# Nanobody mutations against a Cyclobacterium thioesterase

Target, a thioesterase from Cyclobacterium: MNKNQQRFINYMSRFVTYTWYMLGNLPSVVFWGVRIKKINMDSCQTTIPYNWRTKNPFKSIYFATLCGGAELASGSLCLLHLTGSEKFSMLVVDLNAQFVKKADAEITMQCEDGHLIQQTLSGLAQPGDTSTLKTTIIGHNPNNEIVAKFEVTWSFKRK

Starting nanobody, numbered sequentially rather than by an antibody scheme: QVQLVESGGGVVQPGRSLRLSCAASGFTISSYRMGWYRQAPGKQRELVAYIYSLADVARYADSVKGRFTISRDNSKNTMYLQMNSLKPEDTAVYYCARGKSFYDDYEYWGQGTQVTVSS

Modelled complex:
């Protein structure tokens, strides 16, 4: 882990610095109250509150907000591994969602694919090299029951 | 104290199967991301497979997909790696590991078990 990656973790883990960043770059997560709860080189957790900003008409979390929280967990972990490298780009190319249980409380989304992300990026040796990686994100309620499963596929390109 | 002890390695012919075991003590295996890694002579240690914390979601390196299966038995606090259709390229020392948690930023490793696939 390099110094820039440590700074990314510190910056994105703290409410004030995260909020400043997201107001400029992804204001929807600020409105919803979606946050990065914890992040390291292996995993990322985001949280989605259940409140008037995230609810749907059926007393559960709006599915788009669940998708946003899941994508943020996977995308933040990918960005962490890209931090300090000026030679990569990333793009979402697919999202699959399975909603298993009603989401009527705070949901924690967790992506644990840090090692696969690192291996995928390390295999891109030359400018122009590309690869895709399907990441998996599991959403849990406060009782540690699975409420949703996501697969977000990223395309990486070495510039 | 966290300890991981691998077993089940050996010498087998190509195309045969082995099952590795990783007995864990000092923590509850289901609460952590657990994985198998291997290191062949003259090569860097590489990921083989891992299983998510709090969910039975398994991920595999491309080189072992369809041949290897990771699992765990929470009642025995033990993780397994079923290795089918073994190839000479699978020859390595296999290590089990407990991944970092958000409360303990330290990876824990076993001593390793040798798997040799030769005719």
């Amino acid at each position: 882990m390099n110094k820039n990656q440590q700074r990314f973790i510190n910056y994105m883990s703290r409410f004030v610095t995260y909020t400043w960043y997201m107001l400029g770059n992804l204001p929807s997560v600020v409105f919803w109250g979606v946050r990065i709860k914890k992040i390291n080189m292996d995993s990322c957790q985001t949280t989605i509150p259940y409140n008037w900003r995230t609810k749907n008409p059926f007393k559960s979390i709006y599915f788009a907000t669940l998708c946003g929280g899941a994508e943020l967990a996977s995308g933040s972990l990918c960005l962490l591994h890209l931090t300090g490298s000026e030679k990569f780009s990333m793009l979402v190319v697919d999202l699959n969602a399975q909603f298993v249980k009603k989401a009527d409380a705070e949901i924690t989304m967790q992506c644990e694919d840090g090692h696969l992300i690192q291996q995928t990026l390390s295999g891109l040796a030359q400018p122009g090299d590309t690869s895709t990686l399907k990441t998996t994100i599991i959403g849990h309620n406060p009782n540690n029951e699975i409420v949703a499963k996501f697969e977000v596929t990223w395309s990486f390109k070495r510039k | 104290q966290v300890q991981l002890v691998e077993s089940g390695g050996g010498v087998v012919q190509p195309g045969r199967s082995l099952r590795l075991s990783c007995a864990a003590s000092g923590f509850t295996i289901s609460s952590y991301r657990m994985g198998w890694y291997r290191q062949a002579p003259g090569k860097q240690r590489e990921l083989v497979a891992y299983i998510y914390s709090l969910a039975d979601v398994a991920r595999y390196a491309d080189s072992v997909k369809g041949r290897f299966t990771i699992s765990r038995d929470n009642s025995k606090n033990t993780m397994y790696l079923q290795m089918n259709s073994l190839k000479p390229e699978d020859t390595a020392v296999y290590y089990c590991a407990r991944g970092k948690s958000f409360y303990d930023d330290y990876e824990y490793w076993g001593q390793g078990t040798q798997v040799t696939v030769s005719s």

All structures and outcomes here are a model's predictions, plausible but untested by experiment.

## CDR2 and the flanks of CDR3

The first variant paired Tyr52Arg in CDR2 with Gly99Tyr in CDR3, and scored far below the starting design. Tyr52 had rested against target Glu112, Thr136 and Ile138 and hydrogen-bonded to Asp113, while Gly99 had only grazed target Asp42. The variant could not be placed reliably, so its contacts offered no explanation. The starting design remained the template, the best design so far and the base for further mutations.

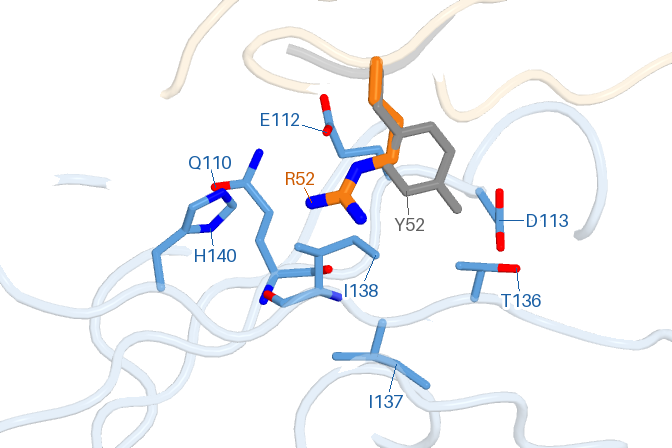
Tyr52Arg laid onto the earlier design's pose, with the old side chain gray, the new one orange and target residues, including Glu112, Asp113 and Ile138, blue. Throughout, dashed lines are the polar contacts of just the one model drawn; some don't hold up in repeat predictions, and the text doesn't count them.

Ala55Asp with Lys100Gly was predicted to be harmful. Asp55 formed a salt bridge with target Lys149, but Gly100 gave up the lysine's contact with target Asp42, and binder Phe102 came away from target Lys38, Ile39 and Asn40. The CDR3 losses may have outweighed the new charge pair.

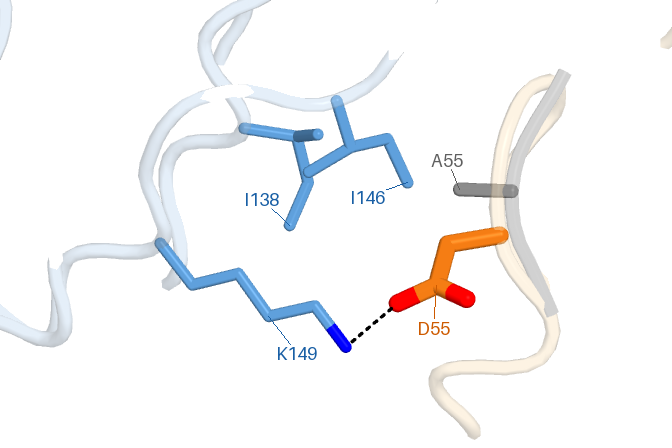
Ala55Asp beside target Ile138, Ile146 and Lys149.

Gly99Arg alone was predicted to weaken binding greatly. Although target Asp42 offered an opposite charge, no dependable pose emerged. Binder Arg33 already paired with that aspartate, so a second arginine may have been crowded or repelled in this template.

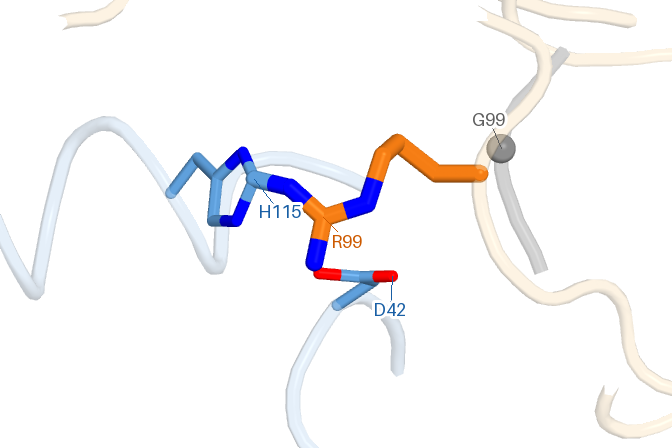
Gly99Arg with target Asp42 and His115.

Glu107His, in CDR3, scored below the template. It replaced a negative charge near target Asp42 with a hydrogen bond to that residue. The exchange looked favorable, and the contacts did not explain the result.

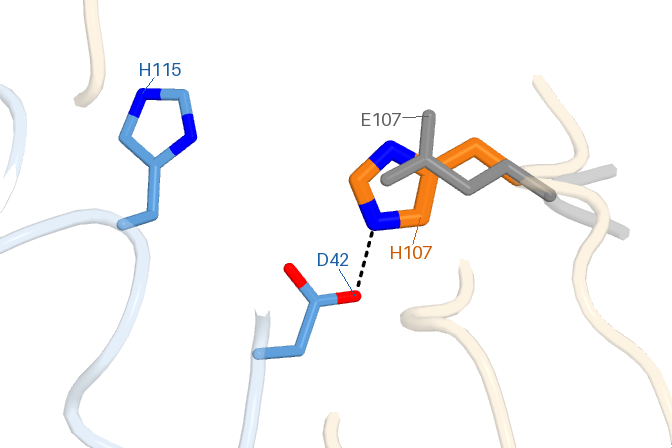
Glu107His near target Asp42 and His115.

## CDR1 and CDR3 around target Asp42

Arg33Gly in CDR1, together with Phe102Ser in CDR3, was predicted to be helpful, and this variant became the template. Arg33's salt bridge to target Asp42 disappeared. Where Phe102 had spread over target Lys38, Ile39, Asn40, Ser43 and Gln45, the small, polar serine touched only Gln45 and hydrogen-bonded to it. Binder Tyr50 also switched its hydrogen bond from target Asp113 to Glu112. Removing two bulky side chains may have let the loops settle differently, though neither mutation could be credited alone.

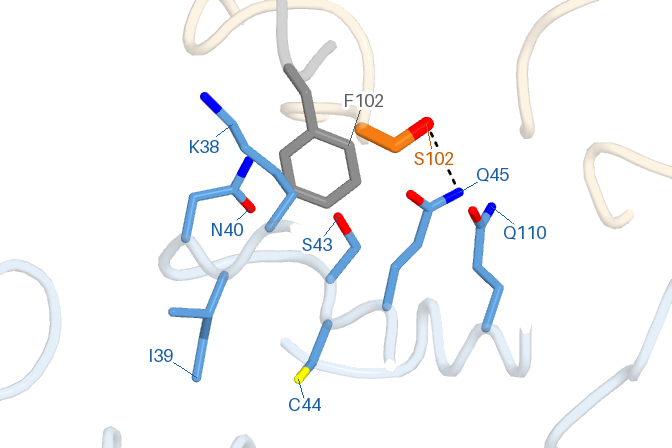
Phe102Ser among target residues including Lys38, Asn40 and Gln45.

On this template, Gly99Arg was predicted to strengthen binding greatly, and it was carried forward. Glycine had hardly reached target Asp42, whereas arginine formed a salt bridge with it and lay against both Asp42 and His115. Binder Tyr37 also regained a hydrogen bond to target His115.

The same mutation had thus given opposite outcomes on two templates. The likeliest reading was that removing Arg33 had freed the space and charge around target Asp42, although Phe102Ser might also have contributed.

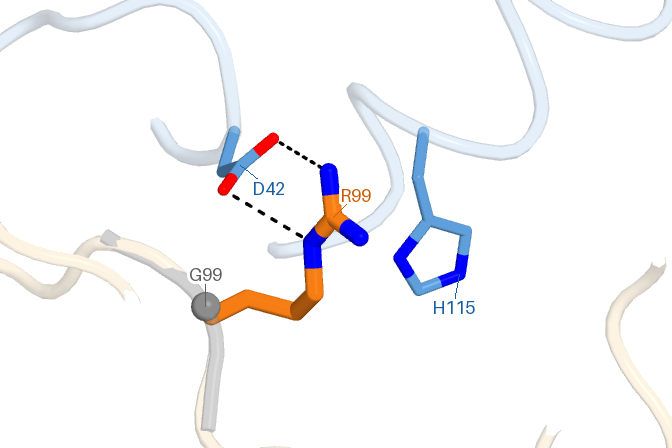
Gly99Arg alongside target Asp42 and His115.

Arg99Asn scored far below the new template. Asparagine still touched target Asp42 but lost the salt bridge and the His115 contact, and binder Tyr37, Leu47 and Tyr50 each lost an interaction with target His115. A short, neutral amide apparently could not replace arginine's reach and charge.

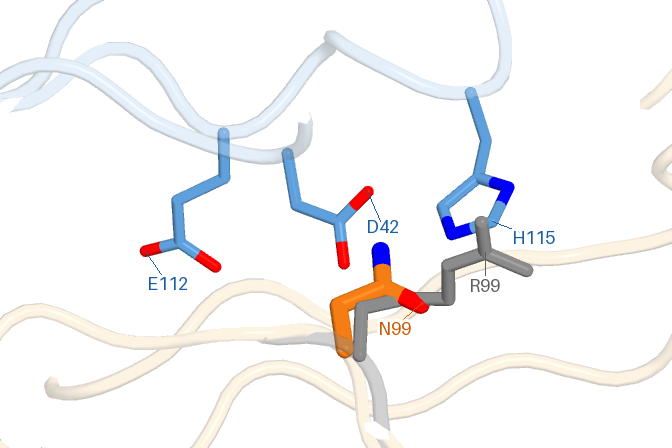
Arg99Asn with target Asp42, Glu112 and His115.

Combining Gly33Ala with Arg99Leu was predicted to be very harmful. Alanine, like glycine, only brushed target Glu112. Leucine made marginal contact with target Asp42 and His115, and had no charge to offer the carboxylate. The lost salt bridge was the likelier cause, but a cost from alanine's methyl group could not be excluded.

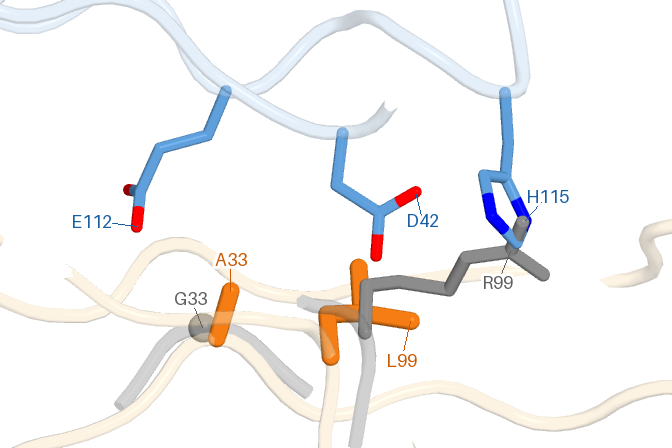
Arg99Leu and Gly33Ala near target Asp42, Glu112 and His115.

## CDR2 along target Glu112 and His140

The variant carrying Leu54Gly and Asp104Leu scored far below the template. Leu54 had leaned on target His140 and Asn144, while glycine offered only a backbone hydrogen bond to His140. Position 104 lost its faint contact with target Asn40, and binder Ser102 and Asp105 lost hydrogen bonds to target Gln45 and Asn40, respectively. Either loop could have been responsible.

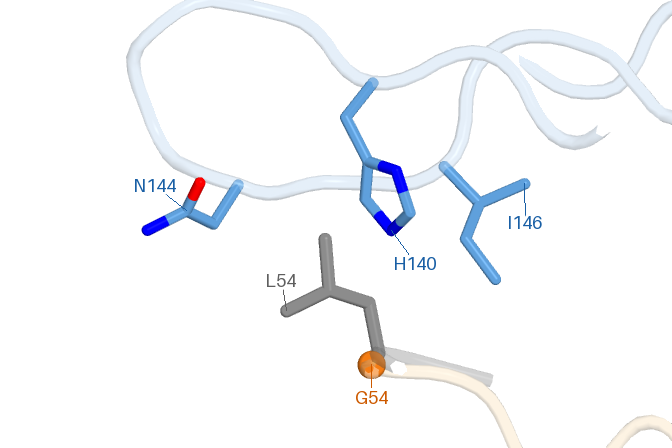
Leu54Gly beside target His140, Asn144 and Ile146.

Ser53Thr plus Arg99Tyr was predicted to weaken binding sharply. Threonine kept serine's hydrogen bonds to target Glu112 but not the one to Gln110. Tyrosine touched target Asp42 without a salt bridge and did not keep the His115 contact. This fitted the other replacements of Arg99, suggesting that bulk alone was insufficient, though the two effects were not separated.

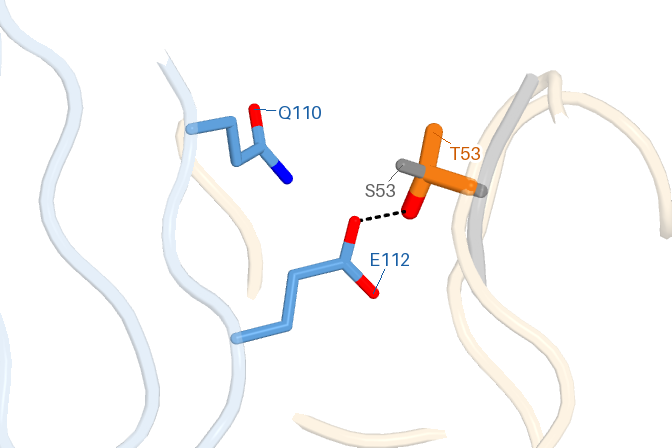
Ser53Thr with target Gln110 and Glu112.

Tyr50Lys was predicted to be highly harmful. The tyrosine had hydrogen-bonded to target Glu112 and set its ring against Glu112 and His115, and with lysine no trustworthy pose was found. Even beside acidic residues, a flexible positive side chain seemed a poor substitute for that ring.

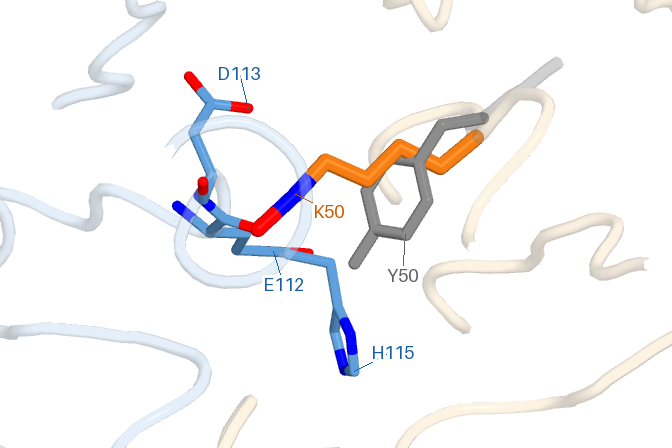
Tyr50Lys near target Glu112, Asp113 and His115.

## CDR3 at target Asn40, and the edge of CDR2

Ser101Met scored far below the template. Serine's backbone had hydrogen-bonded to target Asn40, whereas methionine lay against target Glu112 instead, and binder Arg99 no longer fitted closely against target Asp42. The longer side chain probably pulled the loop out of position.

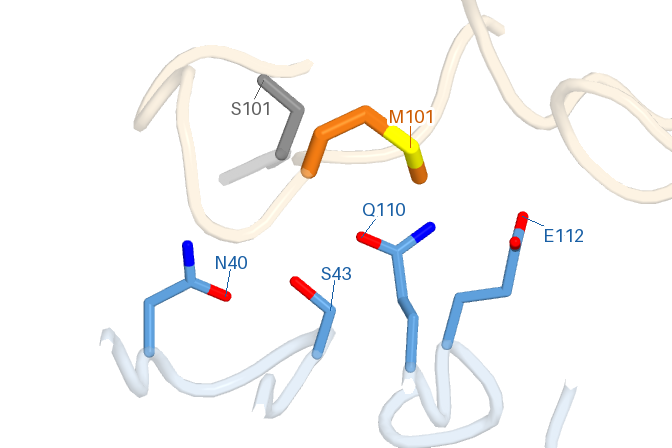
Ser101Met among target Asn40, Ser43, Gln110 and Glu112.

Together, Leu54Phe and Lys100Gly were predicted to weaken binding. Phenylalanine traded leucine's packing against target His140 and Asn144 for a backbone hydrogen bond to His140. Gly100 kept a backbone hydrogen bond to target Asp42 but lost lysine's packing against Asn40 and Asp42. Both variants containing Lys100Gly had now fallen short, hinting that a side chain there mattered, although neither isolated it.

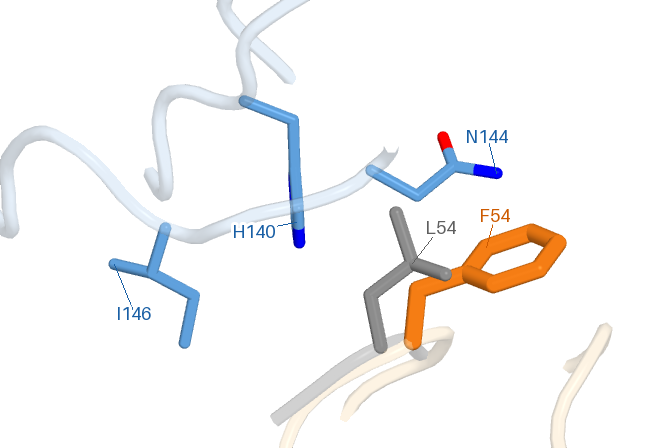
Leu54Phe with target His140, Asn144 and Ile146.

Ser101Thr with Glu107Asn scored far below the template. Threonine preserved the backbone hydrogen bond to target Asn40, and asparagine removed the like charge near target Asp42. However, binder Arg99 lost its packing against that aspartate, and binder Asp105 lost its hydrogen bond to target Asn40. Either mutation may have disturbed the shape of CDR3.

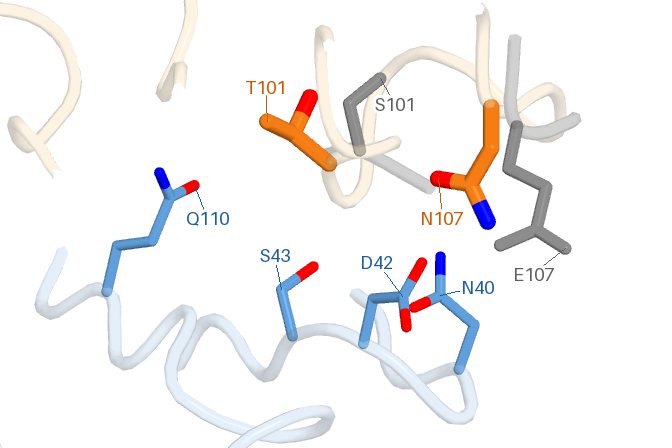
Ser101Thr and Glu107Asn near target Asn40, Asp42, Ser43 and Gln110.

Val57Ile with Lys100Arg scored above the template, and both mutations were kept. Isoleucine rested on target Lys149 as valine had. Arg100 retained lysine's contacts with target Asn40 and Asp42 and added a salt bridge to Asp42, while binder Leu47 recovered a backbone hydrogen bond to target Gln119. The added charge pair was a plausible cause, but it was not tested alone.

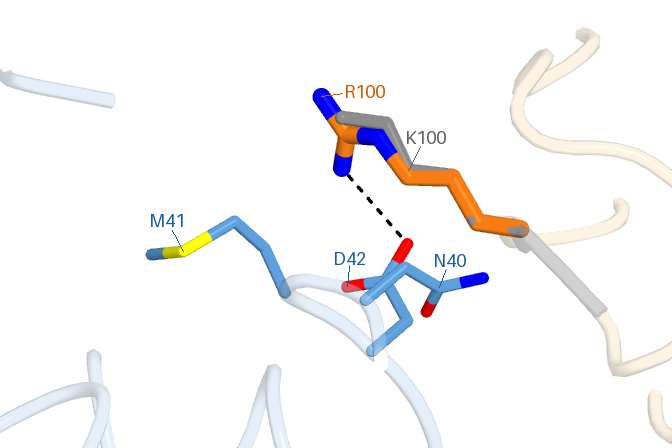
Lys100Arg beside target Asn40, Met41 and Asp42.

## The whole interface

That variant was the best overall. It carried Arg33Gly, Val57Ile, Gly99Arg, Lys100Arg and Phe102Ser, scored far above the starting design, and had a confidently predicted interface.

Final nanobody: QVQLVESGGGVVQPGRSLRLSCAASGFTISSYGMGWYRQAPGKQRELVAYIYSLADIARYADSVKGRFTISRDNSKNTMYLQMNSLKPEDTAVYYCARRRSSYDDYEYWGQGTQVTVSS

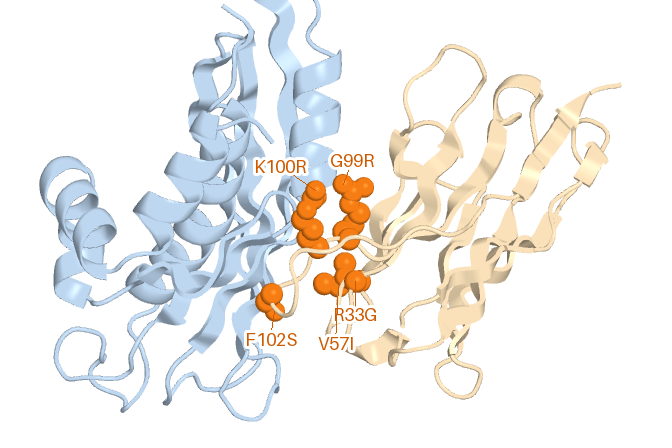
The final complex, with the target pale blue, the binder pale orange and side chains that differ from the start as orange spheres.

The predictions favored meeting target Asp42 with positive charge from CDR3. Arginine at binder position 99 had the clearest support, but only once positions 33 and 102 had become small, and a second arginine at 100 was part of a further gain. Beside them, a small serine at 101 suited the backbone contact with target Asn40, and binder Asp105 paired with target Lys38.

In CDR2, the favored design kept aromatic Tyr50 and Tyr52, small polar Ser53 and positive Arg59 against target Glu112 and Asp113, with aliphatic residues at binder positions 54 and 57. Framework Tyr37 and Leu47 covered the target helix around His115, though these two, like Arg59 and Asp105, were never varied.

The predictions disfavored adding Arg99 while Arg33 and Phe102 remained, replacing it with a neutral residue, exchanging Tyr50 for lysine or enlarging Ser101. They also gave no support to replacing binder Glu107 merely because it sat near a like charge.